Q: The target is mycothiol acetyltransferase from Actinomycetes.

Target sequence: MVKEDRRRQVVIRRADHPGDLGWVVMAHGELYARQFGFTSDFEAIVAKIVADYAAKGSSATEAAWIAEADGERAGCVFLVAADQPGVAKLRVLLVTPAARGLGLGTRLVERSLAFAREAGYRRVTLWTTDQQVSARRIYEHFGFTLTDEAPHHGFGQDLVSETWDLDLGDIAG

Starting binder: DDAFIINIFDDERDFILFLQAMRLARQARRAAAKNGSTPRGRREYRKLLEKIRAALEFLRSRRDRRAAASE

A model of the two together, with the target as the first chain:
Amino acid sequence: MVKEDRRRQVVIRRADHPGDLGWVVMAHGELYARQFGFTSDFEAIVAKIVADYAAKGSSATEAAWIAEADGERAGCVFLVAADQPGVAKLRVLLVTPAARGLGLGTRLVERSLAFAREAGYRRVTLWTTDQQVSARRIYEHFGFTLTDEAPHHGFGQDLVSETWDLDLGDIAG
Amino acid sequence: DDAFIINIFDDERDFILFLQAMRLARQARRAAAKNGSTPRGRREYRKLLEKIRAALEFLRSRRDRRAAASE
């Protein structure tokens, strides 16, 4: 009889420990370098974005989370105020390749939406592209719907940007 | 794991530039895998890298101007 159990411990927590925001920058820099060949110029952009978030700090209306797997940082998500009153934006969702298959993306989004409801937002929005099939499954699971798309041409490329929205006042079916 | 939301930006133009850079990067990866050992393939790859750098430099410049304007 084999009793092998290879479960990993998963924790979703606020990104409020020293090193958490630095990890977000590093994870983006490393992942995009490995997968897309981006250089430190991209990492510098992310560093400025994260620094701007840090200057405001977390609040009753804006927060970030870290996912840990076996005590190691493995994912993140931010939920921040959008320009429209009562609307939040889900941003900076990342799960490292080493932590795939653990449902971290779903758990991070679930936690951020719970925060958005507690904070009193009436709607959560996000931007993505038609090429993000796996992320689309997560959004659809939570009831997000496609509300806008636009074609773009530049650098010899055609792409479609997408806006997805979730109304937080809706009754779950 | 494909649980990446690529929206790290709070400005739509910056987001579009980022998407363009990612699309070019996918093309470059495919070109390298298919024809990376030939001179023509290496030249195409370098051209794609130049476009990626141009898009990211444009994005960085926009971010810098927005930061300066808010100071």
């Amino acid at each position: 009889m084999v009793k092998e159990d290879r479960r990993r411990q998963v924790v979703i927590r606020r990104a409020d420990h020293p090193g958490d925001l630095g990890w977000v920058v590093m994870a983006h820099g490393e992942l995009y370098a490995r997968q897309f060949g981006f250089t430190s110029d991209f990492e510098a952009i992310v560093a400025k974005i994260v620094a701007d978030y840090a200057a405001k700090g977390s609040s009753a209306t804006e927060a970030a989370w870290i996912a840990e797997a076996d005590g190691e940082r493995a994912g993140c998500v931010f939920l921040v105020a959008a320009d429209q009153p009562g609307v939040a934006k889900l941003r900076v969702l990342l799960v490292t390749p080493a932590a795939r298959g653990l449902g971290l993306g779903t758990r991070l989004v679930e936690r951020s939406l719970a925060f958005a409801r507690e904070a009193g937002y009436r709607r959560v929005t996000l931007w993505t592209t038609d090429q993000q099939v796996s992320a689309r499954r997560i959004y659809e699971h939570f009831g997000f719907t496609l509300t806008d798309e636009a074609p773009h041409h530049g650098f010899g490329q055609d792409l479609v940007s997408e806006t997805w929205d979730l109304d937080l006042g809706d009754i779950a079916g | 794991d494909d649980a990446f939301i690529i929206n790290i930006f709070d400005d739509e133009r910056d987001f579009i530039l980022f998407l363009q850079a990612m699309r070019l990067a996918r093309q470059a990866r495919r070109a390298a895998a298919k024809n990376g050992s030939t001179p023509r393939g290496r030249r195409e790859y370098r051209k794609l890298l130049e476009k990626i750098r141009a898009a990211l430099e444009f994005l960085r410049s926009r971010r810098d101007r927005r930061a300066a304007a808010s100071e």

A: Every structure and every verdict on binding here comes from computation, not measurement.

Q: What do the binder edits I8->L and R63->L do?

A: Predicted affinity increases. In the binder's opening loop, L8 keeps target F42, V92 and a backbone hydrogen bond to R91, while trading I49 for H28. On the second helix, R63 lay against target I49, whereas L63 meets I45 and K48. Removing a positive charge near that lysine may help, though neither edit is tested alone. This variant becomes the parent, the design that further edits build on.

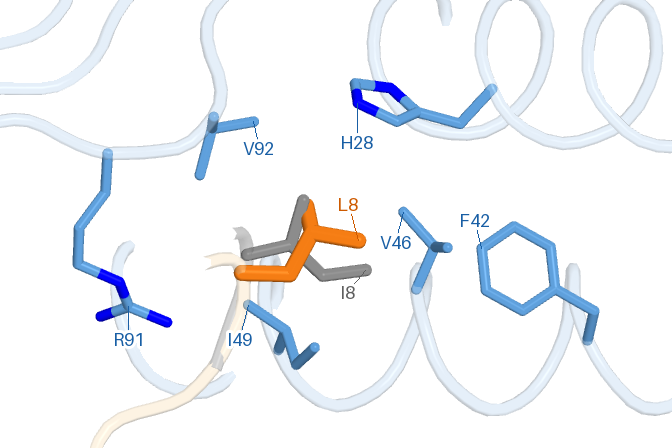
I8->L near target H28, F42, I49 and V92, with the old side chain gray, the new one orange and target residues blue. Only one of the repeated predictions is pictured each time, with dashes for its possible hydrogen bonds; only those that persist from model to model count as bonds in the text.

Q: What about F4->V, E12->K and L56->F?

A: The variant is predicted to bind more tightly and becomes the parent. Loop residue 4 moves from target L93, V95, A135 and I138 to L31 and Y32. On the first helix, K12 stays against target W127 and adds a salt bridge to D148 and a hydrogen bond to T163. On the second, F56 extends leucine's contact with target F38 and F42 to I45. Both the charge pairing and the fuller hydrophobic cover could contribute.

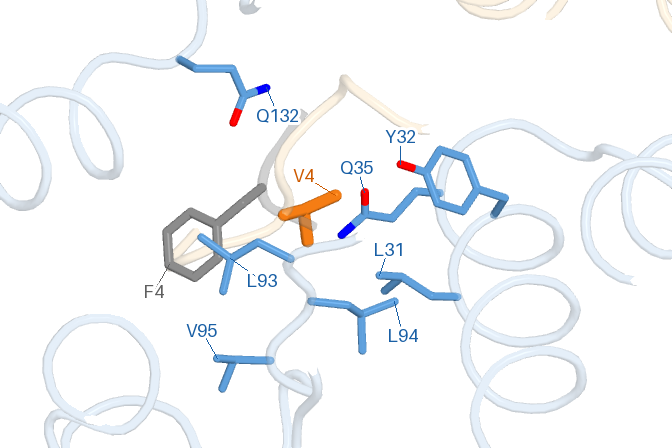
F4->V among target L31, Y32, L93 and V95.

Q: And D1->Q, A3->G and R53->E?

A: These are predicted to be harmless, with no gain, so the parent stays. Binder D1 and R53 only graze the target, and their replacements make no lasting contact. G3 loses alanine's packing and backbone hydrogen bond with target V95, suggesting that this attachment is dispensable.

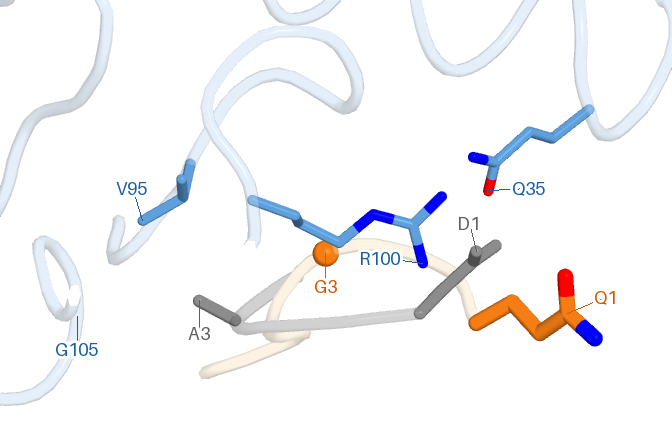
A3->G and D1->Q near target Q35, V95 and R100.

Q: How do Q20->R, L24->F and A25->T fare on the first helix?

A: Predicted affinity decreases sharply, and the parent is kept. R20 holds target F155 but loses L159, and F24 gives up leucine's contact with F155. T25 sits against target F36 and F38 as alanine did, but its branched side chain is bulkier and less suited to a helix. Nearby, binder M22 loses target Y32 and binder R26 loses F36, so the helix may be seated less well.

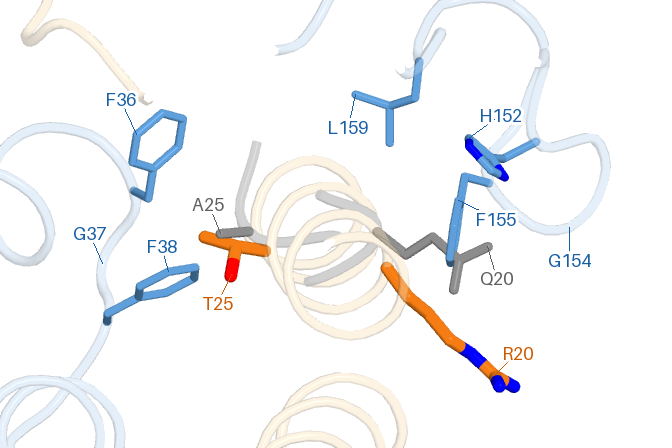
Q20->R and A25->T with target F36, F38, F155 and L159.

Q: What happens with I6->A, I16->L and L19->W?

A: The combination is computed to be unfavorable and is dropped. In the loop, A6 exchanges isoleucine's contact with target Q132 for packing and a backbone hydrogen bond with L93. On the first helix, L16 keeps target H152 and adds S161, while W19 keeps T129 but swaps L159 for Q132. The large indole may fit poorly, although the other edits could share the blame.

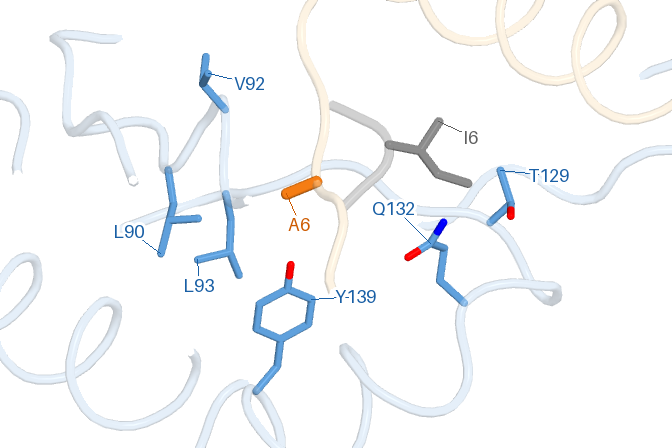
I6->A near target L90, L93, Q132 and Y139.

Q: Suppose L19->W is paired with I5->Y?

A: This variant is predicted to bind more weakly, so the parent stands. Y5 loses isoleucine's backbone hydrogen bond to target L93, lies against L93, V95 and A135, and bonds through its backbone to Y139. W19 touches target T129, Q132 and L159, while neighboring binder Q20 loses L159. Tryptophan is common to both of these setbacks, which makes it a suspect.

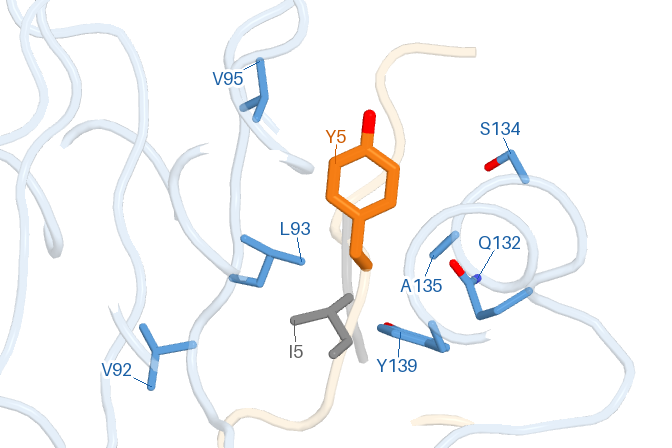
I5->Y beside target L93, V95, A135 and Y139.

Q: What of K51->R, F56->M and D64->V on the second helix?

A: They are predicted to be harmful and are not kept. R51 stays on target F155 and adds a hydrogen bond to its backbone. M56 reaches the same target residues as phenylalanine, F38, F42 and I45, but without a ring. V64 loses the salt bridge to target K48, and binder R60 also leaves that lysine. The lost charge pair or the lost aromatic packing could explain the decline.

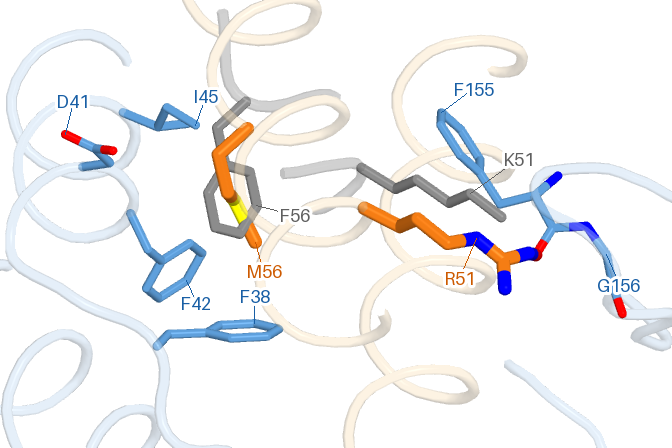
F56->M and K51->R with target F38, F42, I45 and F155.

Q: How about D2->Y, I6->L and M22->L?

A: Predicted affinity is about unchanged, and so is the parent. Y2 rests against target R100 and S134, which aspartate only brushed. L6 moves from target Q132 to the more hydrophobic L90, L93 and Y139. On the first helix, L22 preserves methionine's contacts with target Y32, F36 and F38. Binder F18 loses target F38, however, and the new contacts bring no net benefit.

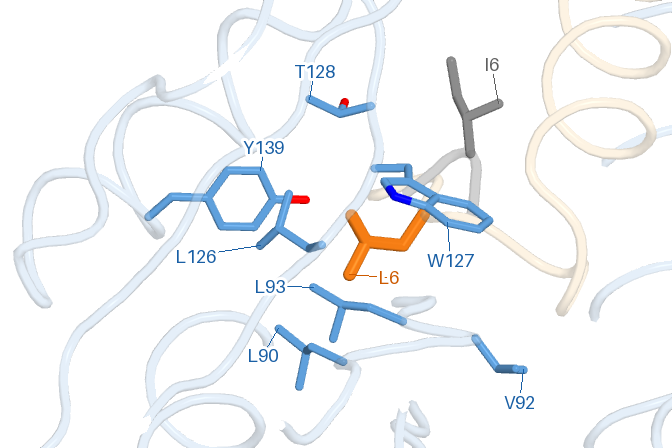
I6->L near target L90, L93 and Y139.

Q: And I5->W, L8->V and L63->D?

A: Predicted affinity decreases, so these are set aside. W5 leaves target L93 and Y139 for Y32 and Q132. The shorter V8 keeps target V92 and picks up I49, but loses H28 and F42. D63 forms a salt bridge with target K48, yet gives up leucine's packing with I45 and I49 and sits near the negatively charged D52. Reduced hydrophobic contact and charge repulsion are both plausible costs.

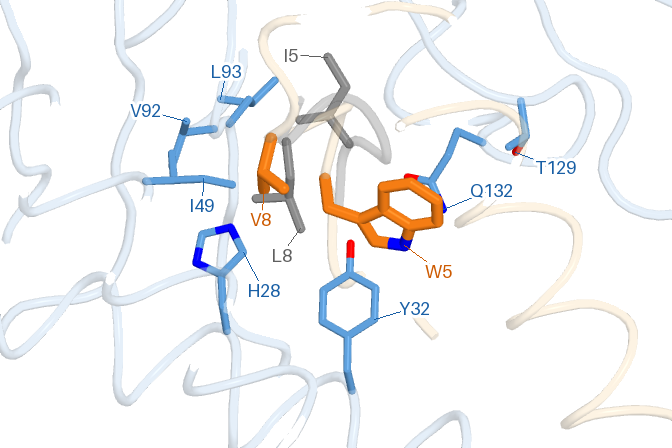
I5->W and L8->V among target H28, Y32, I49, V92 and Q132.

Q: What do D2->G, F15->Y and R26->Q do?

A: They are computed to be neutral and are not carried forward. Position 2 stays at the fringe of the interface. On the first helix, Y15 keeps the ring against target W127 and T128 and adds hydrogen bonds to the backbone of T128 and T129. Q26 touches target F36 as arginine did. The new bonds may merely repay the cost of taking a hydroxyl out of water.

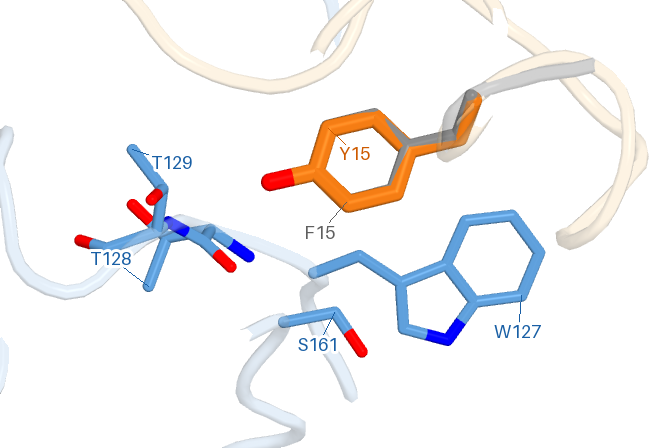
F15->Y beside target W127, T128 and T129.

Q: What about A3->V, A25->M and L59->F?

A: The variant is predicted to bind far more weakly, leaving the parent in place. V3 moves from target V95 to L31, Y32 and Q35. On the second helix, F59 firms up a marginal contact with target I45. M25 adds target G37 to F36 and F38, but binder R26 loses F36 and binder I52 loses F38. Extra bulk at 25 may push the helices off these rings.

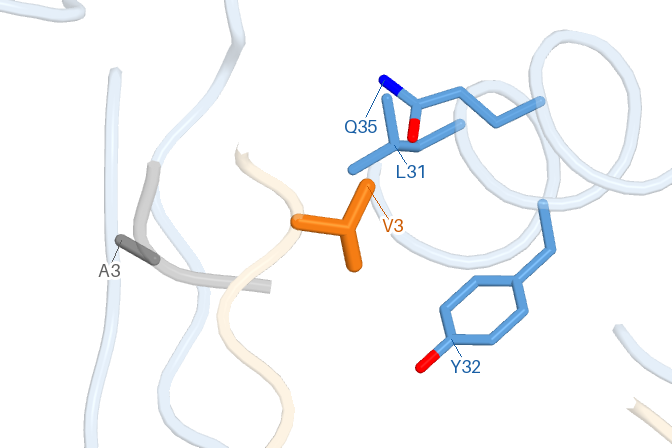
A3->V near target L31, Y32 and Q35, with the old binder overlaid on the new pose.

Q: And D1->Q with I5->Y?

A: The pair is predicted to be harmless, without improving on the parent, which stays. Q1 settles against target P97. Y5 leaves target L93 and Y139 to lie against Y32 and Q132, hydrogen bonding to the latter, apparently an even trade. That tolerance points further toward W19 as the problem in the earlier pairing, though tyrosine sat differently there.

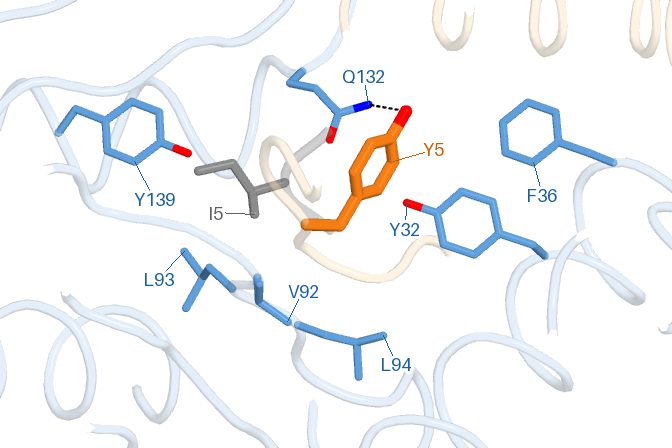
I5->Y among target Y32, L93, Q132 and Y139.

Q: How do D2->E, D11->S and A25->L fare?

A: They are computed to be strongly unfavorable and are discarded. Loop residues 2 and 11 have only glancing contacts before and after. L25 keeps target F36 but loses F38, and binder L8 comes away from target H28 and F42. Threonine, methionine and leucine at 25 all accompany large predicted losses, suggesting room for only a small residue, although each comes with other edits.

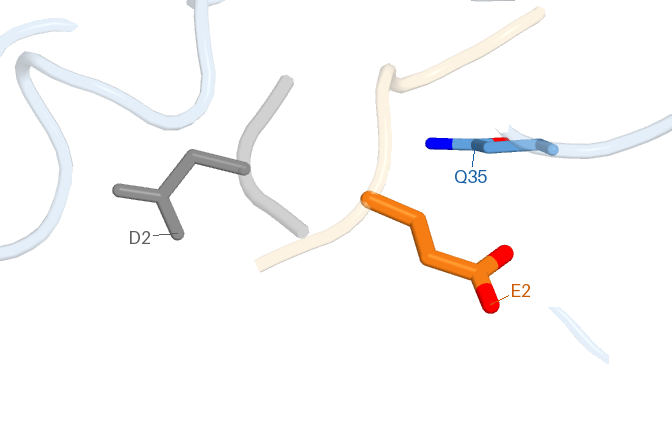
D2->E near target Q35, with the old binder overlaid on the new pose.

Q: What happens with D1->Q, I5->Y and I16->L?

A: This set is predicted to be helpful and becomes the parent. Q1 only skims target R100. Y5 again leaves target L93 and Y139, now lying against L31, Y32 and Q132, with side-chain and backbone hydrogen bonds to Q132. Since those two edits were neutral together, I16->L appears to tip the balance in this setting. Its own contacts do not explain why: L16 loses target H152 and only brushes S161.

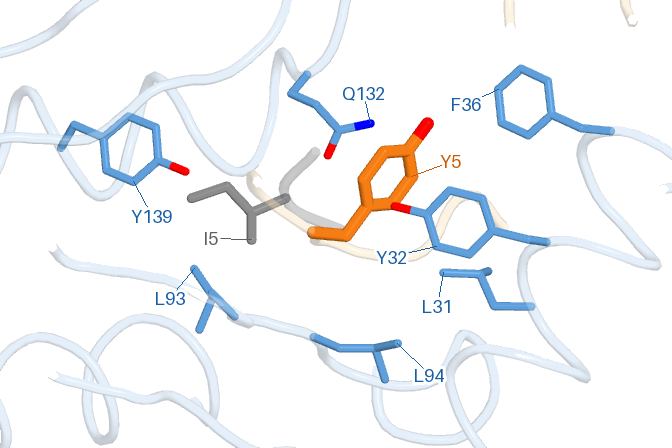
I5->Y with target L31, Y32 and Q132.

Q: And D11->N with L19->W?

A: Predicted affinity decreases steeply, so the parent is retained. N11, like aspartate, hardly engages the target. W19 keeps target T129 and trades S161 for Q131 and L159. Meanwhile, binder V4 loses its backbone hydrogen bond to target V95, and binder D10 its salt bridge to K89. Every variant with W19 fares worse, consistent with an oversized ring disturbing the fit.

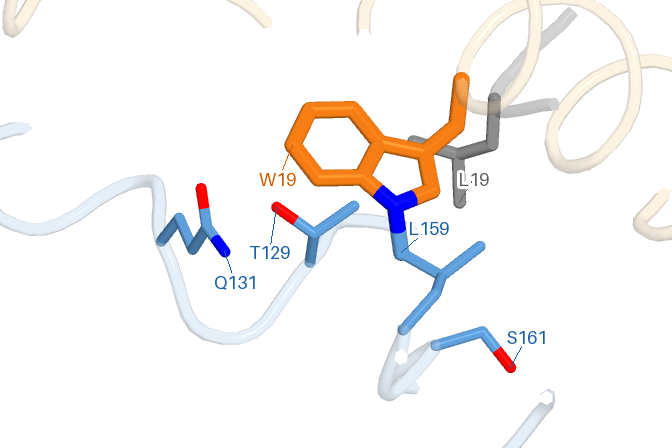
L19->W beside target T129, Q131, L159 and S161.

Q: What do N35->G and R53->E do?

A: They are computed to be neutral, and the parent stays. Position 35, on the first helix, has no lasting target contact either way. On the second helix, E53 loses only arginine's faint contact with target D41, which probably contributes little.

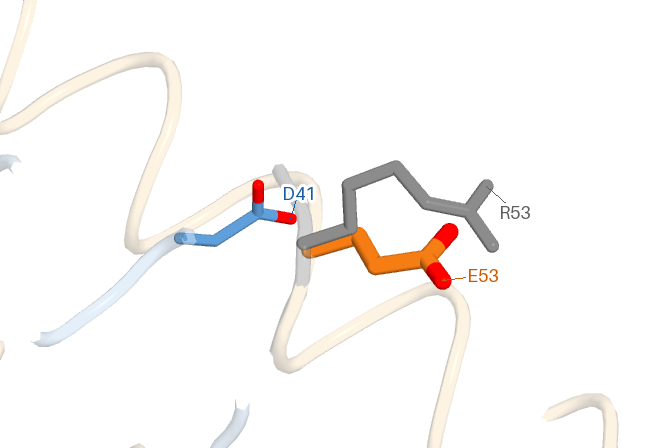
R53->E near target D41.

Q: Which design is best overall?

A: The current parent, carrying D1->Q, F4->V, I5->Y, I8->L, E12->K, I16->L, L56->F and R63->L. It is predicted to bind far more tightly than the start, with a confidently modelled interface.

Final binder: QDAVYINLFDDKRDFLLFLQAMRLARQARRAAAKNGSTPRGRREYRKLLEKIRAAFEFLRSRLDRRAAASE

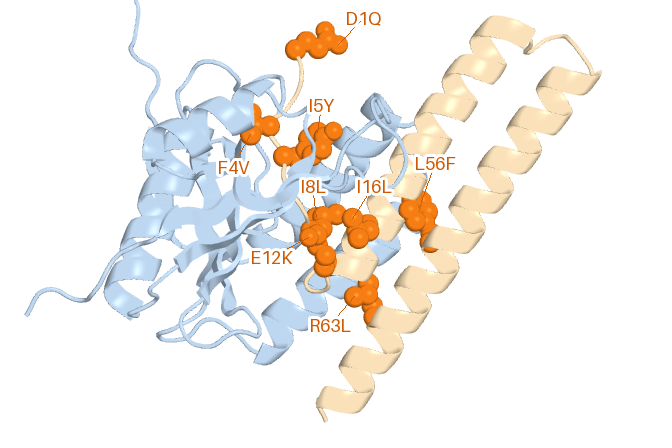
The whole final complex, with the target pale blue, the binder pale orange and side chains that differ from the start as orange spheres.

Q: What does this target want from a binder?

A: The predictions favor an extended loop that hydrogen bonds to the target's backbone along R91 to V95. Its side chains are mostly hydrophobic: V4 by target V95, Y5 by Y32 and Q132, I6 by L90 and Y139, L8 by H28 and F42, and F9 by I45 and I49.

On the helices, they favor an aromatic residue at 15 against target W127, and leucine at 16 and 19. Binder F18, M22, A25, I52 and F56 cover the target's aromatic patch of Y32, F36, F38 and F42, with L63 beside I49. Complementary charges surround this core: binder D10 with target K89 and R91, binder K12 toward target D148, and binder D64 with target K48.

They disfavor anything larger than alanine at 25 and tryptophan at 19. More tentatively, they argue against shrinking L8, placing an acid at 63, or losing the ring at 56 together with the acid at 64. Most of these preferences are inferred from combined edits, while binder positions 1, 2, 35 and 53 appear tolerant of change.